User: How can a nanobody grip a surface that mixes charged helices with a strand offering backbone hydrogen bonds? My target is a NIPSNAP domain-containing protein from Stappiaceae.

Target sequence: MITCYIKYEIEPAKLNEFEEYARMWIPLVEKFGGTHHGYYLPHESPSDLAVCLFSFPSLADYEAYRAKSMEDADCQKAFRFAEETACIRRYDRHFLRPVT

Starting nanobody: QVQLQESGGGLVQAGGSLRLSCAVSGSIYSINRMGWYRQAPGKQREFVASIYGSGSINYRDSVKGRFTISRDNAKNTVYLQMNSLKPEDTAVYYCNADVEHPDRPGLEALYWGQGTQVTVSS

This is the structural model for those sequences.
Amino acid sequence: MITCYIKYEIEPAKLNEFEEYARMWIPLVEKFGGTHHGYYLPHESPSDLAVCLFSFPSLADYEAYRAKSMEDADCQKAFRFAEETACIRRYDRHFLRPVT
Amino acid sequence: QVQLQESGGGLVQAGGSLRLSCAVSGSIYSINRMGWYRQAPGKQREFVASIYGSGSINYRDSVKGRFTISRDNAKNTVYLQMNSLKPEDTAVYYCNADVEHPDRPGLEALYWGQGTQVTVSS
């Protein structure tokens, strides 16, 4: 089991658009065999911080998901949405080992 | 240490053409996406064009048919051919890239260049 952590720097004026982006990705990760642990948006926090967490059985399964996502019509719609809204300034991905 | 460097900006008359380049250097496993954005004074940064490793290409509607994005994977470079330029195309143009590092497989991050000025005179 491997967990992907994504730290986003979002455009605060585009928080609603980022939330819509997040709603697209929750079912898309699950479509390709991932388990989504949610997106987390600012409440009492810097206004540009967002995070999400999701898991796959292995890094190989994550890589297979990424390759398939580049050809999937729904994933392509989500990629275009992020581009056109410019809601994401930066992001970093990290792979973490869950404690069980 | 991924760095993006734009070049090819300048002053051009309306109806003219420019070709922008953006080279990505540093420790690179792959570049999954490259794109162009622009920012005019007093405006928010806006999307112009993108090209994915799959070959998929997207354009902002207002530049479609006038601008062409392409990439040279051997040089890790993206180009923006800008034809039929209009005064409203005047902006600082930024490239960005979604880059995967060789030491951290699957770890993708978004990097930006410093920008290049494009000025279209009427």
């Amino acid at each position: 089991m491997i967990t992907c952590y994504i730290k986003y720097e979002i455009e605060p004026a585009k928080l609603n658009e980022f939330e819509e982006y997040a709603r697209m990705w929750i079912p898309l990760v699950e479509k390709f065999g991932g388990t989504h642990h949610g997106y987390y948006l600012p409440h009492e926090s810097p206004s540009d911080l967002a995070v999400c967490l999701f898991s796959f059985p292995s890094l190989a399964d994550y890589e297979a998901y990424r390759a398939k996502s580049m050809e999937d019509a729904d994933c392509q719609k989500a990629f275009r949405f992020a581009e056109e809204t410019a809601c994401i300034r930066r992001y970093d991905r990290h792979f973490l080992r869950p404690v069980t | 240490q991924v760095q993006l460097q734009e070049s090819g900006g300048g002053l051009v008359q309306a109806g003219g053409s420019l070709r922008l380049s953006c080279a990505v250097s540093g420790s690179i496993y792959s570049i999954n996406r490259m794109g162009w954005y622009r920012q005019a004074p007093g405006k928010q940064r806006e999307f112009v064009a993108s090209i994915y490793g799959s070959g998929s290409i997207n354009y902002r509607d207002s530049v479609k048919g006038r601008f062409t994005i392409s990439r040279d994977n051997a040089k890790n470079t993206v180009y923006l051919q800008m034809n039929s330029l209009k005064p409203e195309d005047t902006a600082v143009y930024y490239c960005n890239a979604d880059v995967e590092h060789p030491d951290r497989p699957g770890l993708e991050a978004l990097y930006w260049g410093q920008g290049t000025q494009v000025t279209v005179s009427s």

Advisor: It has to match both the charges and the backbone geometry. All structures and binding outcomes here are computed, not measured. Numbering runs sequentially along each chain, without an antibody scheme.

Initially, the binder's R33 in CDR1 and S50, Y52 and N58 in CDR2 surround the target's helical E83. In CDR3, E108 and L110 pair with the strand backbone at target R93 and Y91. Each mutant is compared with the baseline, the best design so far.

User: How would Y52F, E108D and A109I change engagement with the target?

Advisor: They are predicted to weaken it greatly, and no reliable pose emerges. Y52F removes the hydroxyl that bonds to target E83, E108D shortens a side chain bridging to target R66 and R93, and A109I adds bulk beside the strand. Any could be responsible.

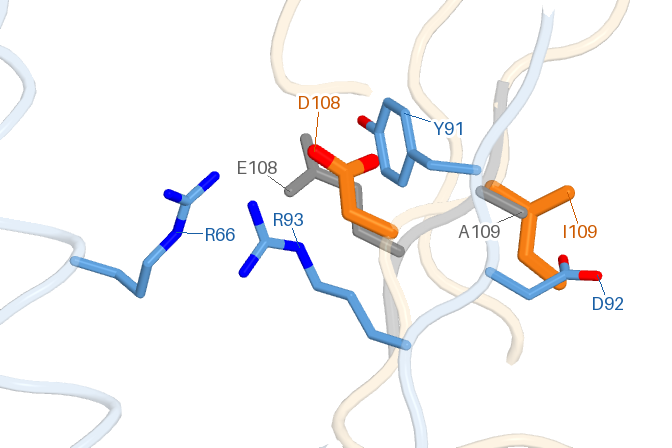
E108D and A109I are overlaid on the earlier pose near target R66, Y91, D92 and R93, with old side chains gray, new ones orange and target residues blue. The close-ups each come from a single predicted structure, whose polar contacts are dashed; the discussion ignores those that don't recur across predictions.

User: Are Y52L and L110F likely to harm binding?

Advisor: Yes, the predicted harm is large. Leucine at 52 loses tyrosine's hydrogen bond and packing with target E83. F110 still lies against the strand but lacks the backbone bond to target Y91, so both contact patches suffer.

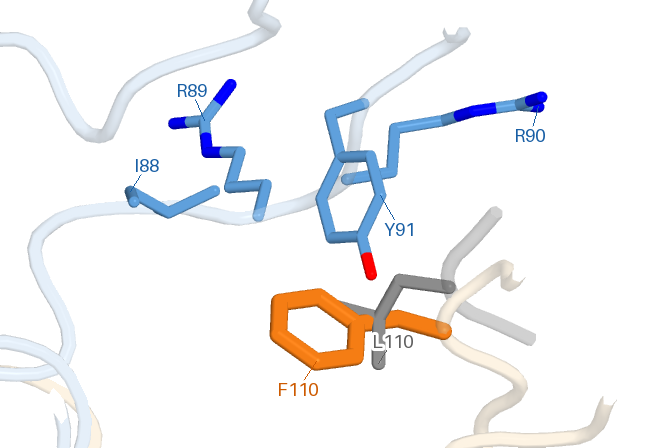
L110F is shown beside target I88, R89, R90 and Y91.

User: What's the likely effect of R33K with R104Y?

Advisor: Likely a large loss in binding. Yet K33 keeps the salt bridge and packing with target E83, and CDR3 position 104 has no lasting contact before or after. The contacts don't explain this result.

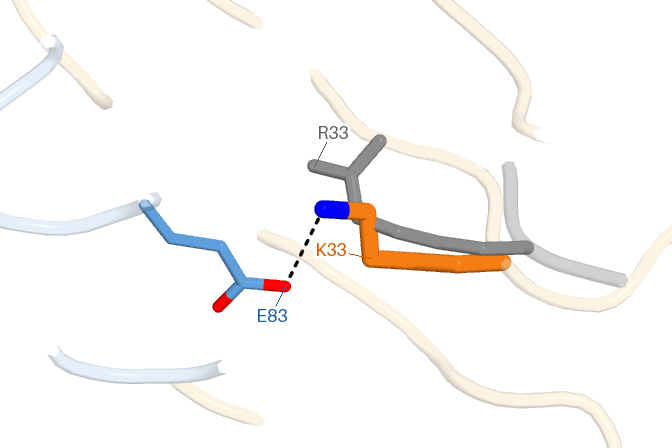
R33K is shown with target E83.

User: Is Y52S with E108Y favourable or unfavourable?

Advisor: Strongly unfavourable in the predictions, with no dependable pose. Serine is probably too short to replace tyrosine against target E83, while tyrosine at 108 lacks the charge to pair with target R66 and R93.

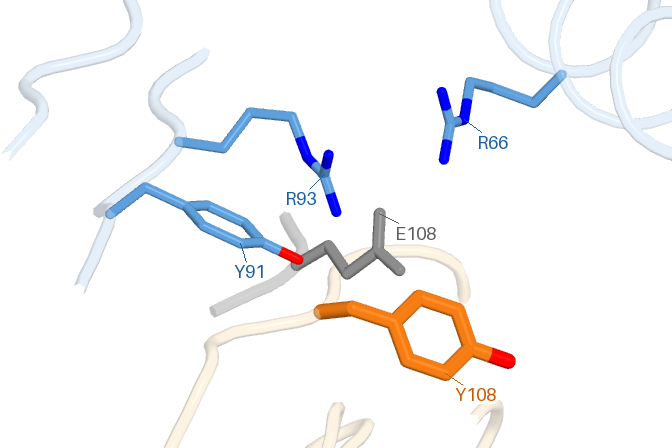
E108Y is shown near target R66, Y91 and R93.

User: Does the mutant with S50K and L107Q bind more or less avidly than the baseline?

Advisor: Far less avidly, the prediction says, and its placement is uncertain. S50 originally bonds to target E83, and CDR3's L107 rests against target R93. Lysine might crowd the group around E83 despite its complementary charge, but its effect can't be separated from glutamine's.

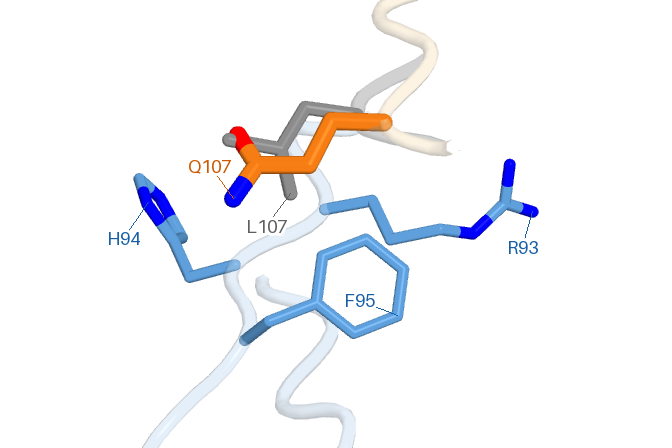
L107Q is shown near target R93, H94 and F95.

User: How would L107S alone change engagement?

Advisor: It is predicted to strengthen it. Leucine's packing on target R93 gives way to a hydrogen bond with that residue's backbone, suggesting that a small polar group suits the strand edge. Binder A109 also settles against target D92, while F47 loses contact with target E84. L107S joins the baseline.

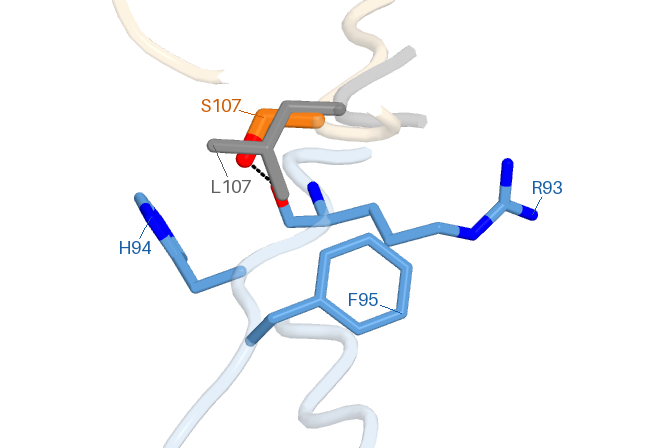
L107S is shown near target R93, H94 and F95.

User: Are E100R and G106L likely to be harmful?

Advisor: No, likely beneficial, and both are carried forward. In CDR3, E100 has no persistent contact, whereas R100 forms a salt bridge with target E63, though near the like-charged R66. G106 only grazes the target, whereas leucine packs against L59, E63 and F95, plausibly filling space between helix and strand.

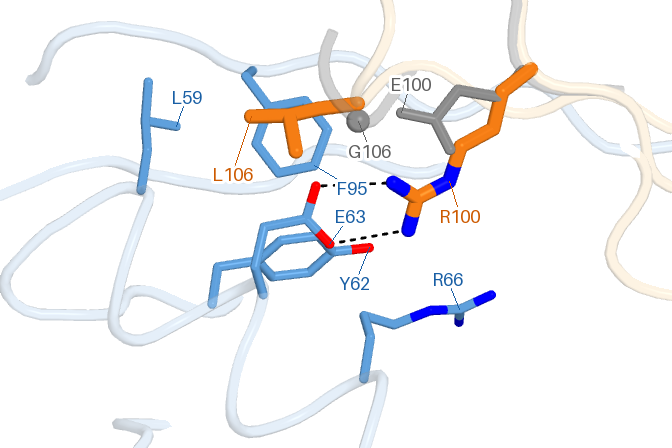
G106L and E100R are shown with target L59, Y62, E63, R66 and F95.

User: What's the likely effect of S54N, V99I and H101L?

Advisor: Likely a gain, and all three enter the baseline. In CDR2, S54 just brushes target M70, while the longer asparagine hydrogen-bonds to the M70 backbone and to E71. Positions 99 and 101 make no stable target contact either way. The new bonds are a plausible cause, but effects on CDR3's shape can't be excluded.

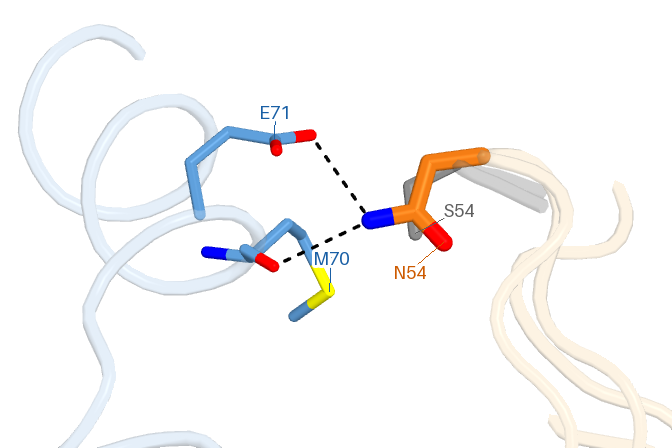
S54N is shown beside target M70 and E71.

User: Is N54R favourable or unfavourable?

Advisor: Neither; it looks neutral in the predictions. Arginine trades asparagine's hydrogen bonds for packing on target M70 and a salt bridge with E71, apparently an even exchange. The baseline keeps N54.

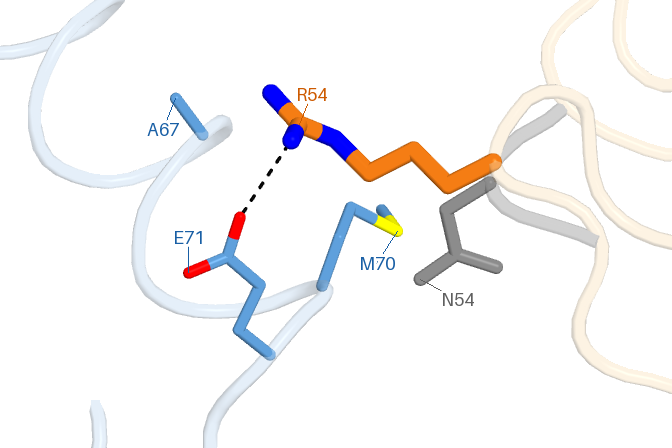
N54R is shown with target A67, M70 and E71.

User: Does the R100I mutant bind more or less avidly?

Advisor: Less avidly, by prediction. Isoleucine gives up the salt bridge to target E63 and finds no replacement, although binder E108 regains a bridge to target R93. This single substitution suggests that arginine's attraction to E63 outweighs any repulsion from R66.

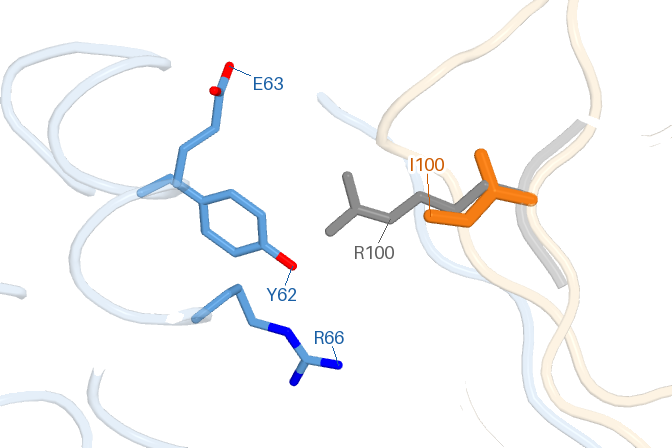
R100I is shown near target Y62, E63 and R66.

User: How would E108Q and A109L change engagement?

Advisor: They are expected to weaken it. Glutamine keeps the hydrogen bond and packing with target Y91 but loses the R66 salt bridge and the backbone pairing with R93. L109 contacts target D92 just as alanine does, so the changes at 108 seem the likelier cause.

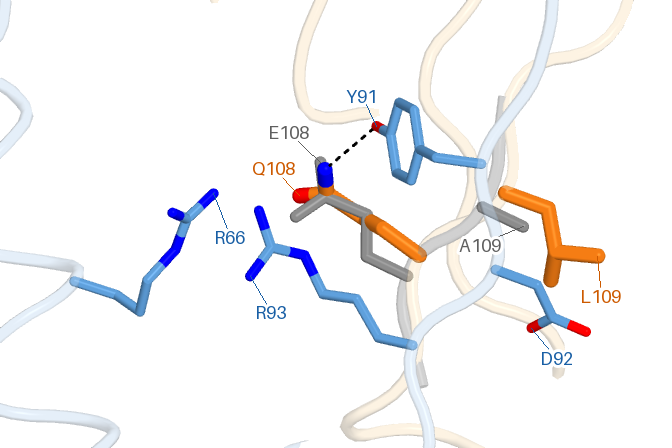
E108Q and A109L are shown with target R66, Y91, D92 and R93.

User: Are D98M, E108Y and L110V likely to be harmful?

Advisor: Yes, likely very harmful. Methionine loses the hydrogen bond from CDR3's D98 to target Y91, and Y108 loses the R66 bridge. The pose shifts: 108 now pairs with the backbone of target Y91 instead of R93, and 110 with R89 instead of Y91. Binder R33 also loses its bridge to target E83, so the slip along the strand seems to disturb the helical patch too.

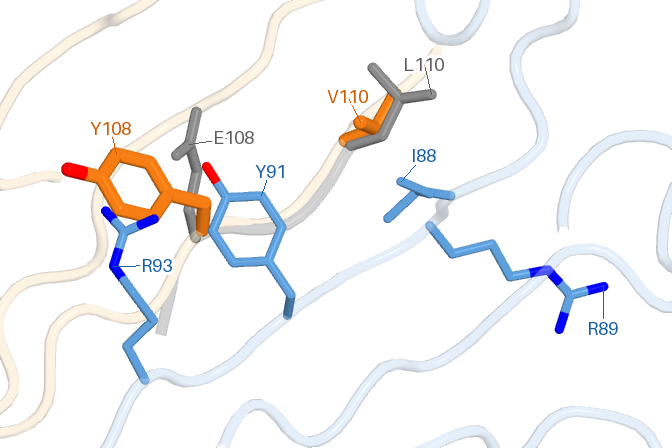
E108Y and L110V are shown near target I88, R89, Y91 and R93, with the old binder overlaid on the new pose.

User: What's the likely effect of L106I?

Advisor: Likely no real change. Isoleucine keeps the packing on target E63 and F95 and exchanges L59 for Y62. This spot appears to accept either shape of hydrophobic side chain, and L106 stays.

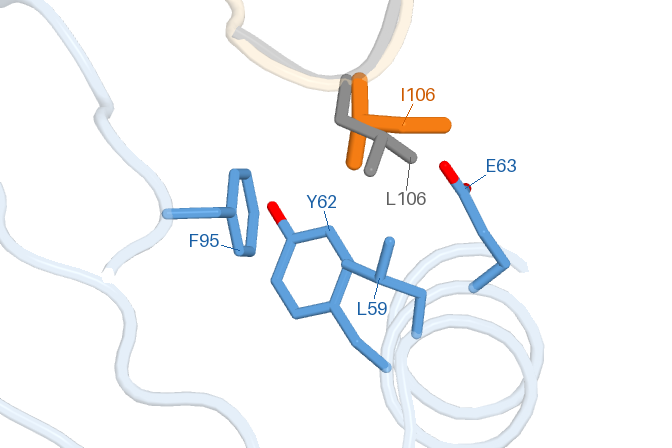
L106I is shown with target L59, Y62, E63 and F95.

User: Is R104N with L110W favourable or unfavourable?

Advisor: The prediction is strongly unfavourable. In the current baseline, R104 bridges to target D92 and bonds to the R93 backbone; asparagine does neither. W110 keeps its backbone bond and extends to target I88 and R89, but binder D98 and E108 stop packing on target Y91. The larger ring may displace its neighbours.

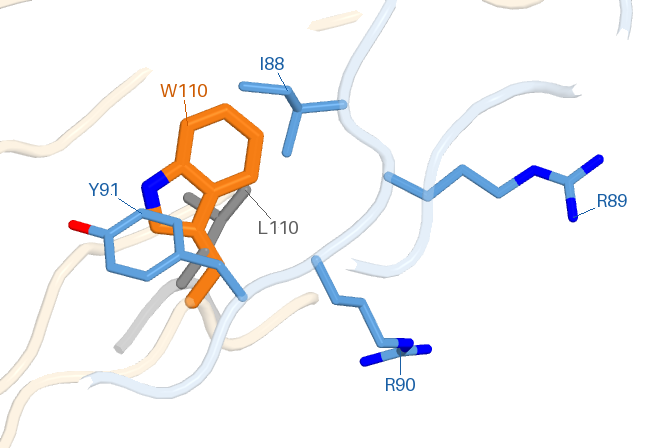
L110W is shown beside target I88, R89, R90 and Y91.

User: Does the mutant with R33N, D98Y and A109W bind more or less avidly?

Advisor: Far less avidly, as modelled. N33 loses the salt bridge and scarcely reaches target E83, while Y98 touches target Y91 without aspartate's hydrogen bond. W109 still contacts target D92, but binder E108 and L110 no longer pack on Y91. Both patches deteriorate, so the blame can't be assigned.

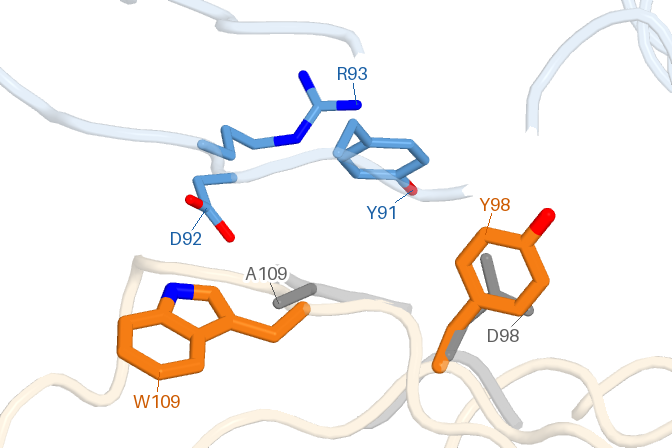
A109W and D98Y are shown with target Y91, D92 and R93.

User: How would R100I, E108D and L110P change engagement?

Advisor: They are predicted to weaken it greatly. I100 again forfeits the bridge to target E63. D108 bridges to target R66 and R93 but loses its backbone pairing, and proline, lacking an amide hydrogen, loses the backbone bond to target Y91. Salt bridges apparently can't make up for these losses.

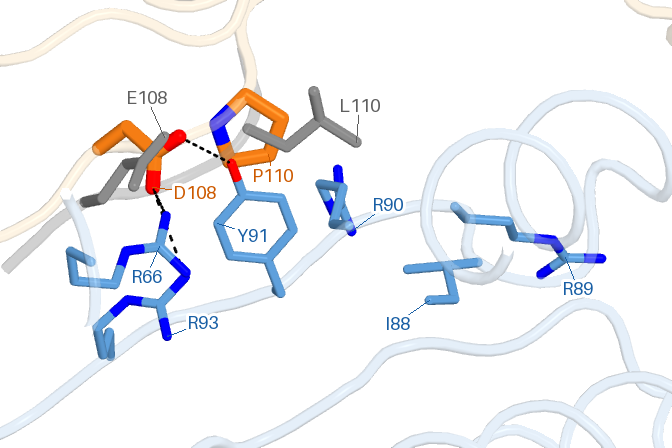
E108D and L110P are shown with target R66, I88, R89, R90, Y91 and R93.

User: Are S50Y, L106V and L110W likely to be harmful?

Advisor: Yes, a large loss is predicted. Y50 presses on target E83 without serine's hydrogen bond, and binder R33 and Y52 lose packing on target E83 and F79, respectively, which suggests crowding. V106 retains leucine's contacts and adds target Y62. W110 again spreads along the strand as binder D98 loses packing on target Y91.

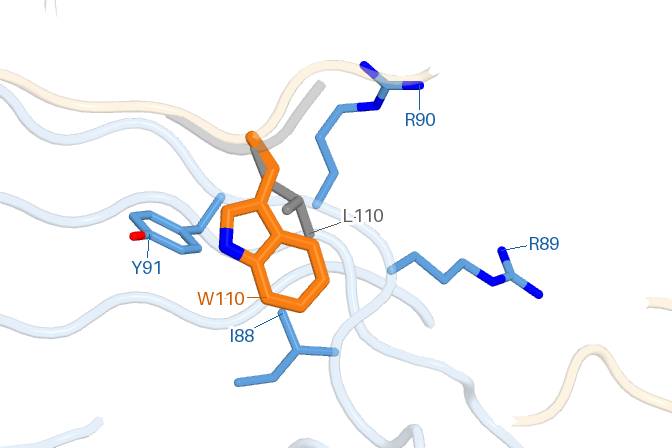
L110W is shown against target I88, R89, R90 and Y91.

User: What's the likely effect of D98G with L106G?

Advisor: Likely a loss. G98 gives up the hydrogen bond and packing with target Y91, and G106 only skims target E63 and F95. The glycines may also loosen CDR3. Binder R104 gains a bond to target H94 and E108 a bridge to R93, apparently without compensating.

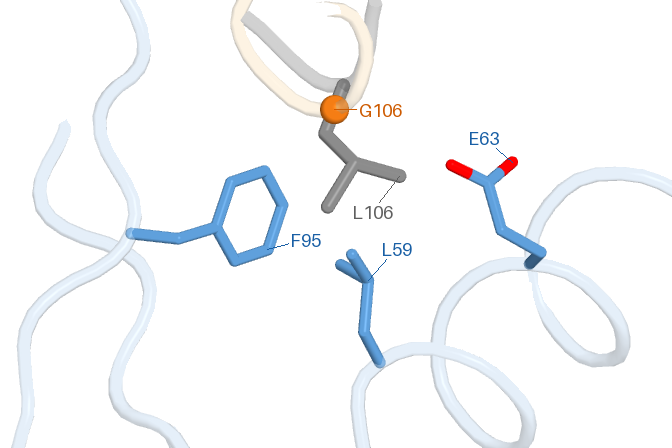
L106G is shown near target L59, E63 and F95.

User: Which design comes out best, and what does this target want?

Advisor: The best carries S54N, V99I, E100R, H101L, G106L and L107S. Its predicted binding is far better than the starting design's, and its interface is modelled with confidence.

Final sequence: QVQLQESGGGLVQAGGSLRLSCAVSGSIYSINRMGWYRQAPGKQREFVASIYGNGSINYRDSVKGRFTISRDNAKNTVYLQMNSLKPEDTAVYYCNADIRLPDRPLSEALYWGQGTQVTVSS

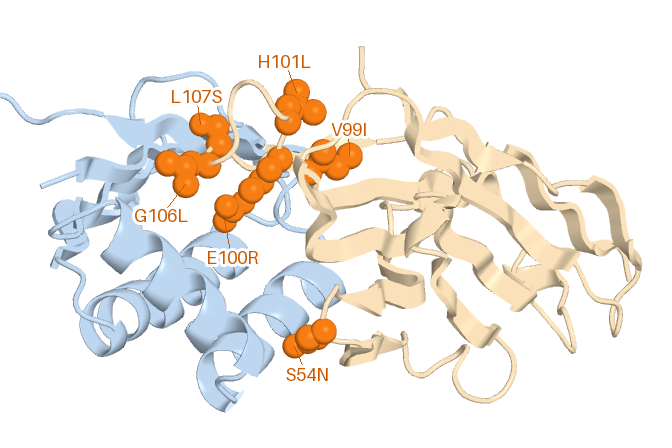
The whole final complex shows the target in pale blue, the binder in pale orange and the side chains that differ from the start as orange spheres.

The predictions favor surrounding target E83 with polar partners: arginine at binder position 33, a small serine at 50, tyrosine at 52 and asparagine at 58. Along the strand, they favor backbone pairing through E108 and L110, with E108's charge meeting target R66, D98 bonding to target Y91, S107 to the R93 backbone and R104 bridging to D92.

At the margins, they favor arginine at 100 for target E63, leucine or isoleucine at 106 against target F95, and asparagine or arginine at 54 for target M70 and E71.

They disfavor mutants that add bulk at 50, put aromatics or proline at 110, strip the polar partners from target E83 or Y91, or disturb the strand pairing. Those warnings come from combined substitutions, so they are less certain for any one residue than the single-substitution evidence for S107 and R100.